The nanobody described here covered a patch of YtrA, a helix-turn-helix transcriptional repressor from Clostridium. This surface joined the target's extended N-terminal stretch to nearby helices and loops, and it mixed hydrophobic side chains with acidic ones.

Target sequence: MFLRIDLESEEPIYLQIRNEVIKGIAKGEIVEGDELPSVRALAEEIGVNMHTVNKSYALLKEDGYVRMDRRKGAVISFSLDDSNRKFRRNMEKDMELMVAQCINRGISEEEAKKNIEELFKKFNS

Starting nanobody sequence: QLQLVESGGGLVQAGGSMRLSCAASRNKYINVSGWHRQAPGKQRELVAKIIFPFTFYADSVKGRFTISRDNTKNTVYLQMNSLKVEDTAVYYCAAPDRKKREPYWGQGTQVTVSS

Modelled complex:
């Protein structure tokens, strides 16, 4: 499946790149030890400056998905302990607002749970 | 010697679909990664490629063509939907050469789209 980087989106391009990698890991399409493209190669292909790609890779490193290797560049390598507490706090806040939106719009708890189940299936198949 | 073998080409009506395949012969570790095409009297142009984990498409084929890869078979596919007469060309698959800048090319497969 082709995932486009949308230059006109409100979402910054570096977050779009980051999110594509995270989703690829969740699908099992990207695994530990995989090498990401060089900053220059990806920047040229997308048509963005190298700073944008560098920022994406820095976020992936900070989130614990990537390490920088002197010879290989950015490599998928998991180190999630440092970021897990921050992630869980943010998840709780985001879920609270999502539930409030559901309630206000008449979306039932059962429908919301079903949607979450379908998303997990999407990454497992 | 490495050979890339394309298959799946032929004649199809406009609006139709076709799937091309490319596999490397004899070499267990060749990363077939892209498709190019050459219409009569034109230069060879990129159609689609994989720069793992990302995929890229020429503007003329976005939304109509899909590149994919079966890692277990070291085979790359090009699914072509909503074909147009201007998609008529010889389609070549490509694999990068680790030691040189020149890619390996397949022999090409003819795709002809009739109106």
């Amino acid at each position: 499946m082709f995932l486009r980087i949308d230059l006109e989106s409100e979402e910054p391009i570096y977050l779009q790149i980051r999110n594509e990698v995270i989703k690829g890991i969740a699908k099992g399409e990207i695994v530990e030890g995989d090498e990401l493209p060089s900053v220059r190669a990806l920047a040229e292909e997308i048509g963005v400056n190298m700073h944008t790609v560098n920022k994406s890779y820095a976020l992936l490193k900070e989130d614990g998905y990537v390490r920088m290797d002197r010879r290989k560049g950015a490599v998928i390598s998991f180190s999630l302990d440092d970021s897990n507490r921050k992630f869980r706090r943010n998840m709780e806040k985001d879920m609270e607002l999502m539930v409030a939106q559901c309630i206000n719009r008449g979306i039932s708890e059962e429908e919301a749970k079903k949607n979450i189940e379908e998303l997990f299936k999407k990454f497992n198949s | 010697q490495l050979q890339l073998v394309e298959s799946g080409g032929g004649l199809v009506q406009a609006g139709g679909s076709m799937r091309l395949s490319c596999a490397a012969s004899r070499n267990k570790y060749i990363n077939v990664s892209g498709w190019h095409r050459q219409a009569p009297g034109k230069q060879r142009e990129l159609v689609a490629k994989i720069i793992f984990p990302f995929t890229f498409y020429a503007d003329s084929v976005k939304g109509r063509f899909t590149i994919s890869r079966d890692n277990t078979k070291n085979t790359v596919y090009l699914q072509m939907n909503s074909l147009k007469v201007e998609d008529t060309a010889v389609y070549y698959c490509a694999a990068p050469d680790r030691k040189k800048r020149e890619p390996y090319w397949g022999q090409g497969t003819q795709v002809t789209v009739s109106s």

All structures and binding effects below were predicted by computation, not measured in a laboratory. Every replacement was in the nanobody, and each design was built from and compared with the best design so far. Numbering runs sequentially along each chain, without an antibody scheme.

## Design 1: Phe54Arg

Phe54Arg replaced a ring in the nanobody's CDR2 loop that lay against target Ile17, Pro37 and Leu42. Predicted affinity fell, and no reliable binding pose emerged. These hydrophobic neighbours probably offered little to compensate for burying a charge.

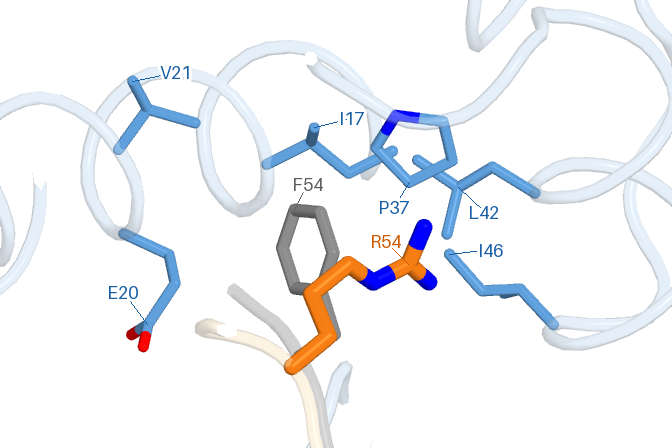
Phe54Arg overlaid on the earlier pose near target Ile17, Pro37 and Leu42, with the old side chain gray, the new one orange and target residues blue. These views use one predicted model apiece and draw its polar contacts as dashes; the discussion ignores those that don't recur across predictions.

## Design 2: Phe56Asn

Phe56Asn put a small amide where a ring had rested on target Glu45. Predicted affinity fell here too. The nanobody's placement became uncertain, perhaps because this position needed more nonpolar surface.

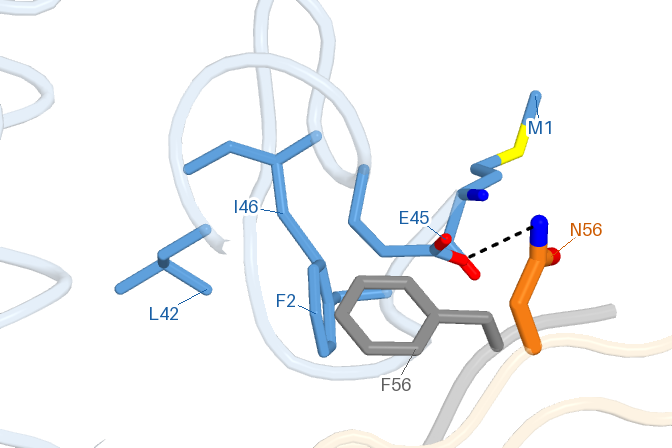
Phe56Asn near target Leu42, Glu45 and Ile46.

## Design 3: Ile51Arg

Ile51Arg changed a residue touching target Pro37 and Glu45. The result was a fall in predicted affinity, with no dependable pose. Despite the nearby acid, a long, charged side chain may have fitted less well than compact isoleucine.

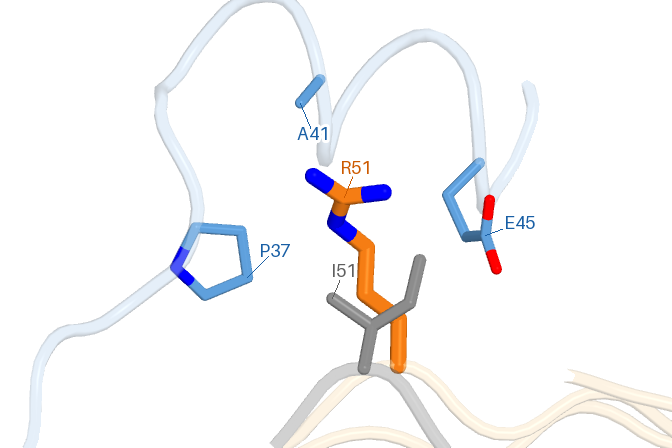
Ile51Arg beside target Pro37, Ala41 and Glu45.

## Design 4: Four CDR2 replacements

Ile51Arg returned with Pro53Leu, Phe56Tyr and Tyr57Trp. On the target, the old isoleucine had touched Pro37 and Glu45, the proline Ile30 and Leu36, the phenylalanine Glu45, and the tyrosine Phe2.

Predicted affinity fell, so the starting nanobody remained the best design so far. The pose was unresolved. The arginine, already unfavorable alone, was a plausible contributor.

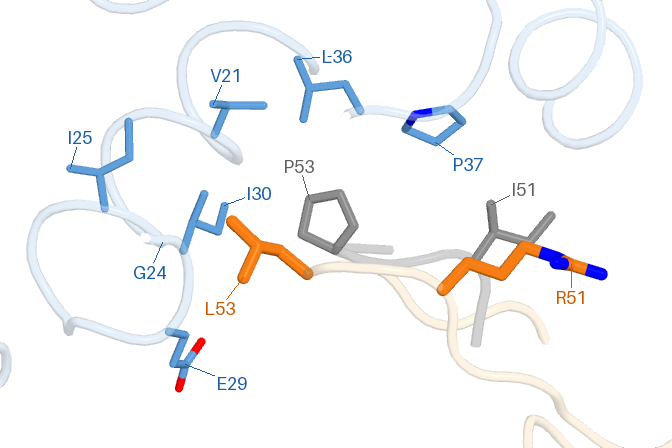
Pro53Leu and Ile51Arg overlaid on the earlier pose near target Ile30, Leu36 and Pro37.

## Design 5: Phe52Tyr and Phe56Leu

Phe52Tyr added a hydroxyl to a ring lying against target Ile30 and Asp34, while Phe56Leu replaced the ring on target Glu45. Predicted affinity rose, and both were carried forward.

The pose shifted, bringing nanobody Tyr52 to target Phe2 and nanobody Leu56 to target Ile46. The nanobody's Ile50 and Ile51 gained contacts with target Phe2 and Leu42 respectively, and its Pro53 formed a backbone hydrogen bond with target Leu3. Leucine preserved the hydrophobic character that asparagine had lacked, which may have helped, but neither replacement was tested alone.

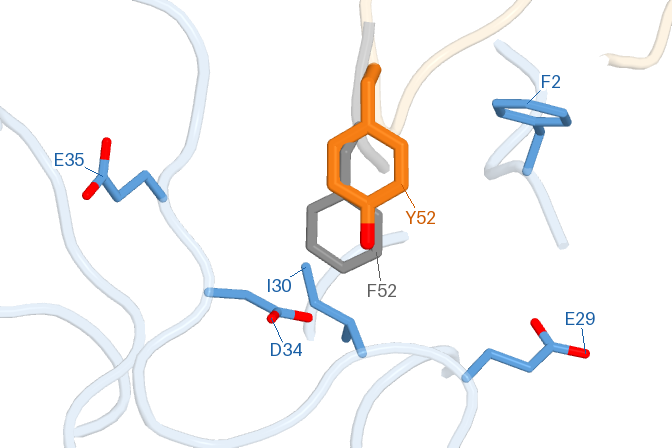
Phe52Tyr among target Phe2, Ile30 and Asp34.

## Design 6: Positions 51 to 54

Ile51Val, Tyr52Asn, Pro53Trp and Phe54Trp rewrote a segment covering much of the target's hydrophobic patch, including Phe2, Leu36 and Pro37. The old phenylalanine alone had reached target Leu3, Ile5, Ile17, Val21, Pro37 and Leu42.

Predicted affinity fell sharply, and no convincing complex formed. Two tryptophans may have overfilled the space, although the two smaller side chains could also have cost contacts.

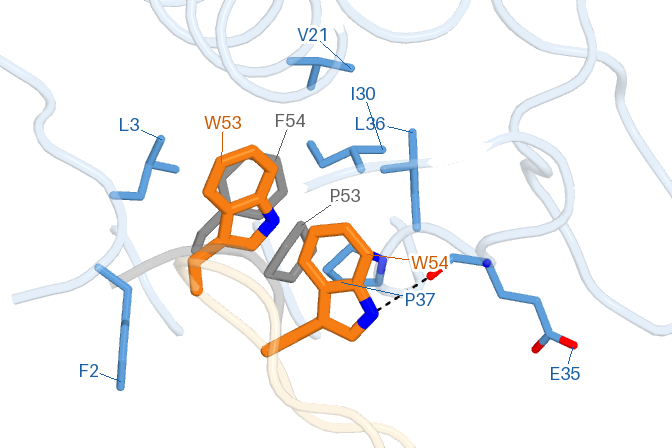
Pro53Trp and Phe54Trp near target Leu3, Val21, Leu36 and Pro37.

## Design 7: Pro53Trp and Thr55Glu

Pro53Trp and Thr55Glu altered two residues whose backbones hydrogen-bonded to target Leu3. The proline also nestled against target Ile30, Leu36 and Pro37, while the threonine bonded to target Ile5 and touched Phe2.

A large fall in predicted affinity followed, leaving the pose in doubt. Extra bulk, a negative charge facing an acidic target, or both may have disrupted the backbone pairing.

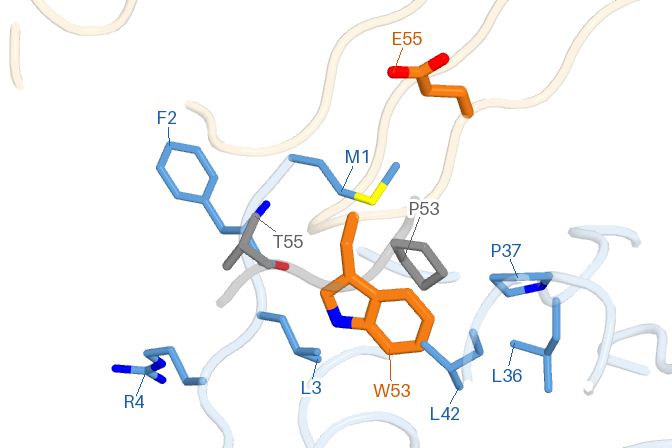
Pro53Trp and Thr55Glu near target Phe2, Leu3 and Arg4.

## Design 8: Replacements in CDR2 and CDR3

This design combined Phe54Tyr, Thr55Gln, Tyr57Gln and Pro96Tyr. The phenylalanine had occupied the hydrophobic patch, the threonine had paired with target Leu3 and Ile5, and the tyrosine had touched target Arg4. The proline had no steady partner.

Predicted affinity fell steeply. Burying a hydroxyl at position 54 was one possible cost, but without a trustworthy pose the cause stayed open.

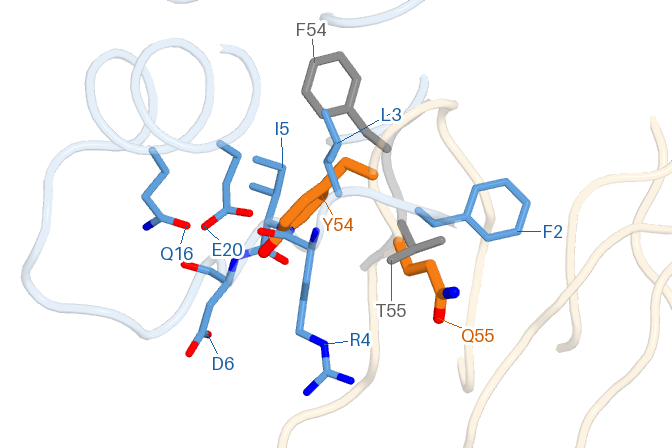
Phe54Tyr and Thr55Gln overlaid on the earlier pose near target Leu3, Arg4 and Ile5.

## Design 9: Val32Tyr and Pro103Tyr

Val32Tyr enlarged a CDR1 residue touching target Glu45, and Pro103Tyr replaced a CDR3 residue with no consistent contact. Together they raised predicted affinity and were kept.

Nanobody Tyr32 lay against target Ala41, while nanobody Tyr103 hydrogen-bonded to target Glu45. The longer side chains appeared to extend the interface along that helix, though their separate contributions were unknown.

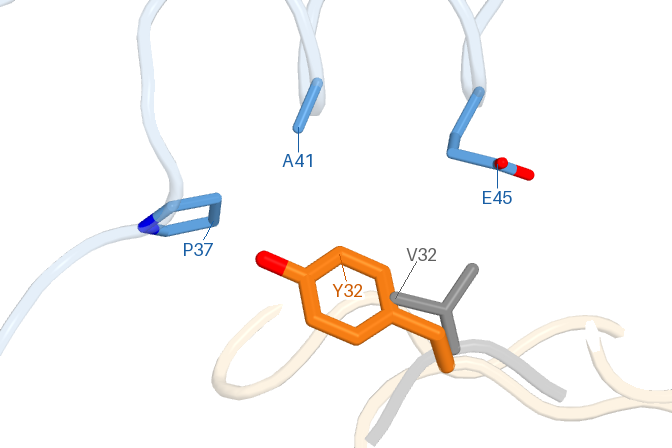
Val32Tyr beside target Pro37, Ala41 and Glu45.

## Design 10: Pro96Arg

Pro96Arg replaced a proline that by now just grazed target Glu45. Predicted affinity rose, making this the best design so far.

The arginine formed a salt bridge with that glutamate. Elsewhere, nanobody Tyr52 gained a hydrogen bond to target Asp34, nanobody Arg98 paired with target Glu35, and nanobody Tyr103 settled against target Glu45. Unlike at positions 51 and 54, arginine here could probably reach an acid without disturbing the hydrophobic contacts.

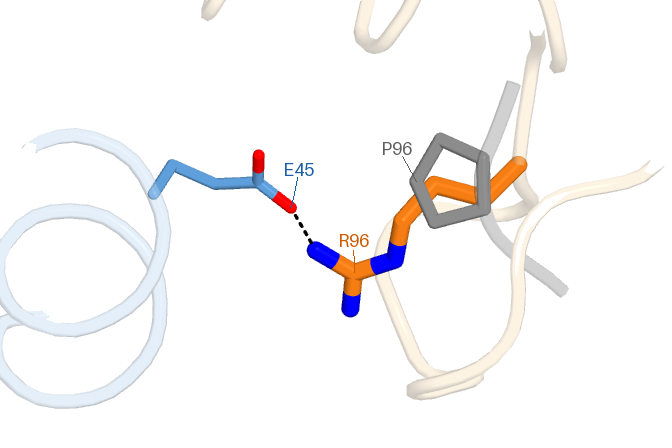
Pro96Arg with target Glu45.

## Design 11: Phenylalanines and histidines

Tyr32Phe and Tyr52Phe removed hydroxyls from rings touching the target at Ala41 and Glu45, and at Phe2 and Asp34, respectively. Arg96His and Tyr103His changed two more partners of target Glu45. Predicted affinity held about level, and none was kept.

Both phenylalanines maintained the ring contacts. Nanobody His96 hydrogen-bonded to target Glu45, the other histidine had no steady partner, and nanobody Arg98 switched from target Glu35 to Glu44. Gains may have offset losses.

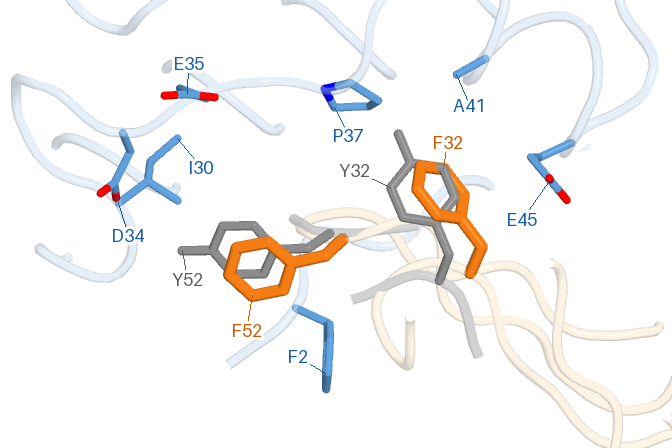
Tyr52Phe and Tyr32Phe near target Phe2, Asp34, Ala41 and Glu45.

## Design 12: Lys49His and Tyr52Ser

Lys49His replaced a lysine that held target Glu45 by a salt bridge and a hydrogen bond to its backbone. Tyr52Ser removed the ring contacting target Phe2 and Asp34.

Predicted affinity fell a long way, and the nanobody could not be placed reliably. Shorter, mostly neutral histidine was probably a poor substitute for lysine, and serine may have left a gap.

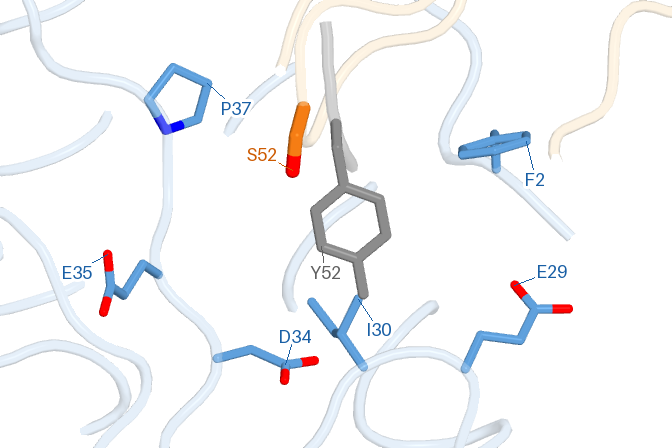
Tyr52Ser overlaid on the earlier pose near target Phe2 and Asp34.

## Design 13: Two branched residues and two arginines

Ile51Val shortened a side chain touching target Pro37, Leu42 and Glu45, and Thr55Ile changed one beside target Phe2. Arg96Tyr and Arg101Gly replaced salt-bridge partners of target Glu45 and Glu44, respectively. Predicted affinity fell.

The valine retained its predecessor's contacts, and the isoleucine kept the backbone pairing while adding target Arg4. The tyrosine, however, only brushed the acids. Both salt bridges disappeared, as did the one to target Glu35, making lost charge pairing the likeliest explanation.

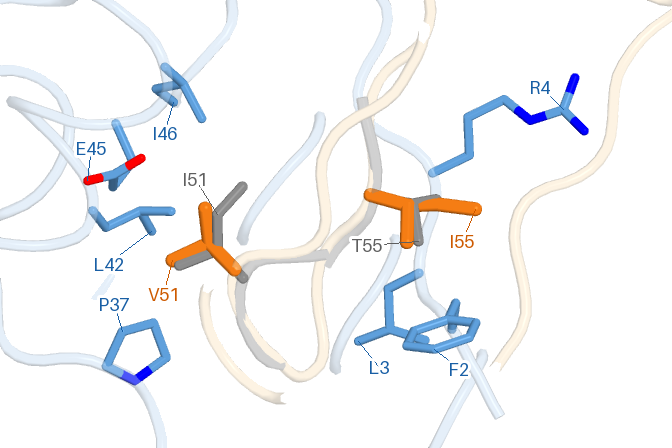
Thr55Ile and Ile51Val near target Phe2, Arg4, Pro37 and Leu42.

## Design 14: Replacements across all three loops

Pro53Ile and Thr55Val changed the backbone-paired residues, the first touching target Leu3, Ile30 and Leu36, the second target Phe2. Asn31Lys and Lys99Ser changed residues without steady contacts. Predicted affinity rose, and all four were carried forward.

The isoleucine preserved proline's contacts, the valine added target Arg4, and the backbone bonds survived. Nanobody Tyr52 moved from target Phe2 and Asp34 to Glu35, Leu36 and Pro37. The new lysine only skimmed target Glu35, and the serine found no partner. Modest beta-branched side chains may have suited the strand-like pairing, but no single replacement could be credited.

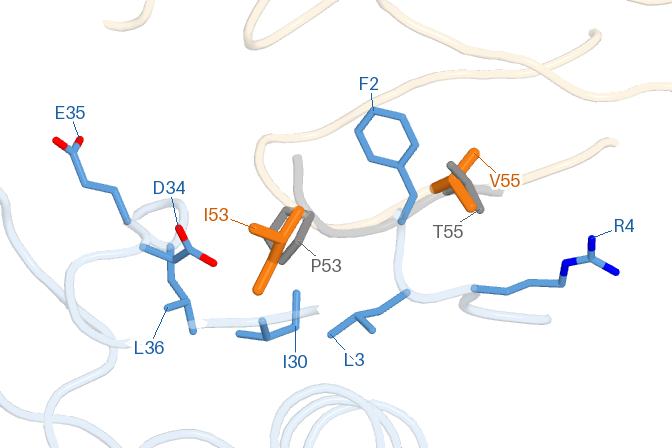
Pro53Ile and Thr55Val near target Leu3, Arg4, Ile30 and Leu36.

## Design 15: Ile30Val and Tyr32Val

Ile30Val trimmed a nanobody residue with no regular contact, while Tyr32Val removed the ring on target Ala41 and Glu45. The fall in predicted affinity was large, and no clear pose remained. The missing ring seemed the likelier cause, though this pair could not establish that.

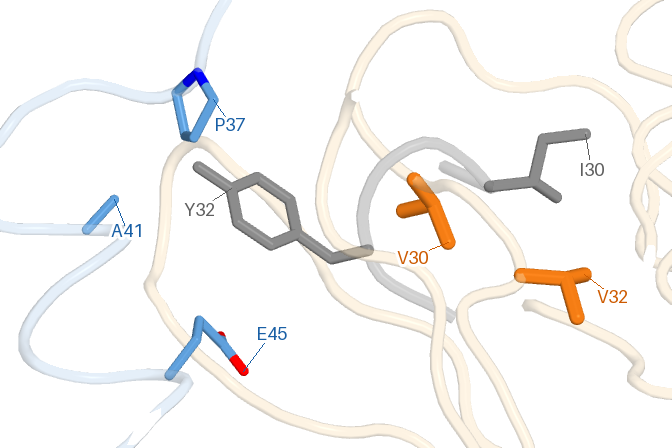
Tyr32Val and Ile30Val overlaid on the earlier pose near target Pro37, Ala41 and Glu45.

## Design 16: Lys100Thr

Lys100Thr replaced a CDR3 lysine that had no lasting contact with the target. Predicted affinity fell.

The threonine made no steady contact either. Nanobody Arg96 gained a salt bridge to target Glu44, while nanobody Tyr103 stopped resting against target Glu45. These changes did not clearly explain the result, but less positive charge may have mattered.

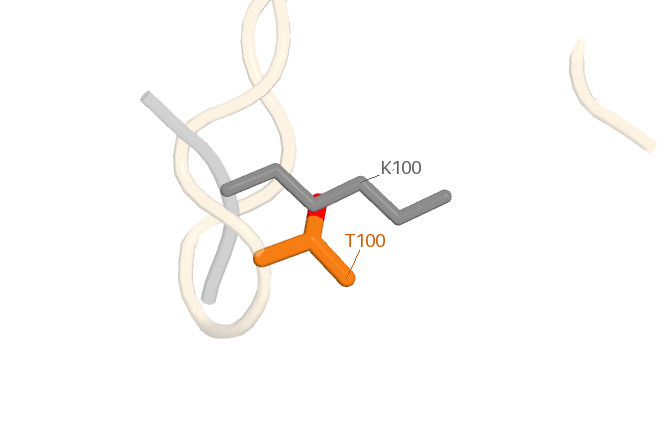
Lys100Thr, with no target residue close enough to draw.

## Design 17: Replacements in CDR1 and CDR2

Ser33Met, at a position without a steady contact, came with Ile51Ala, Val55Ile and Tyr57Gln. On the target, the old isoleucine had touched Pro37, Leu42 and Glu45, the valine Phe2 through Ile5, and the tyrosine Arg4.

Predicted affinity fell sharply, with no credible pose. Isoleucine at position 55 had preserved the pairing in design 13, so suspicion leaned toward the other replacements, including a possible cavity left by alanine.

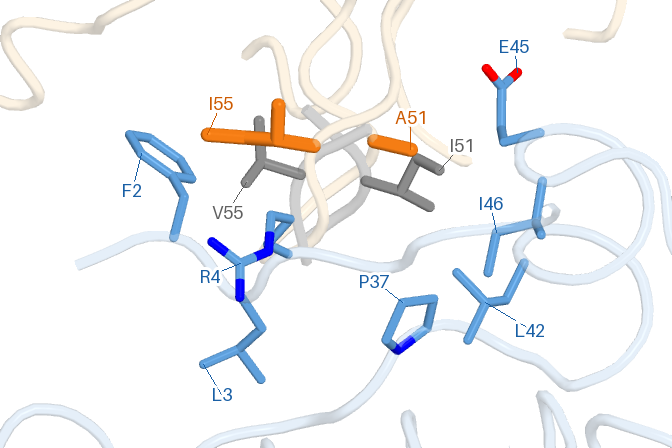
Val55Ile and Ile51Ala near target Phe2, Arg4, Pro37 and Leu42.

## Design 18: Tyr32Val

Tyr32Val, on its own, replaced the ring lying against target Ala41 and Glu45. Predicted affinity fell steeply.

The valine had no stable contact, and the nanobody adopted a different pose. Although valine had been present at the start, the remodelled interface apparently depended on the ring's longer reach. This replacement could also account for the fall in design 15.

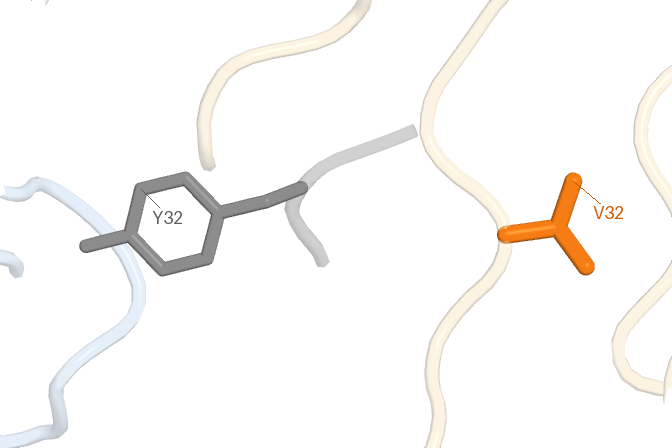
Tyr32Val with the old nanobody overlaid on the new pose and no target residue close enough to draw.

## The best design and what YtrA favored

Design 14 was the best overall, with this sequence: QLQLVESGGGLVQAGGSMRLSCAASRNKYIKYSGWHRQAPGKQRELVAKIIYIFVLYADSVKGRFTISRDNTKNTVYLQMNSLKVEDTAVYYCAARDRSKREYYWGQGTQVTVSS

It carried Asn31Lys, Val32Tyr, Phe52Tyr, Pro53Ile, Thr55Val, Phe56Leu, Pro96Arg, Lys99Ser and Pro103Tyr. Its predicted affinity had risen far above that of the starting nanobody, and its interface was modelled with confidence.

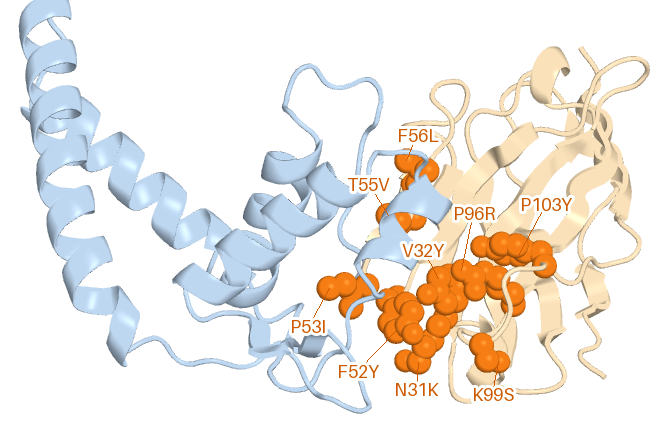
The whole final complex, with the target pale blue, the nanobody pale orange and side chains that differ from the start as orange spheres.

The predictions favored a hydrophobic CDR2 core. Nanobody Phe54 sat among target Leu3, Ile5, Ile17, Val21, Pro37 and Leu42, flanked by moderate aliphatic side chains at nanobody positions 51, 53, 55 and 56. The backbones of positions 53 and 55 paired with the target's N-terminal stretch. Aromatic rings at nanobody positions 32 and 52 covered the adjoining surface, with the evidence clearest for 32.

Around this core, the predictions favored positive charges and hydrogen-bond donors. The nanobody's Lys49, Arg96 and Tyr103 converged on target Glu45, and its Arg98 and Arg101 met target Glu35 and Glu44. The predictions argued against arginine at 51 or 54, asparagine at 56, shrinking the ring at 32, and combinations that put tryptophan into the core. Removing positive charge from CDR3 was tolerated in some combinations, but was unfavorable in the one design that tested it alone.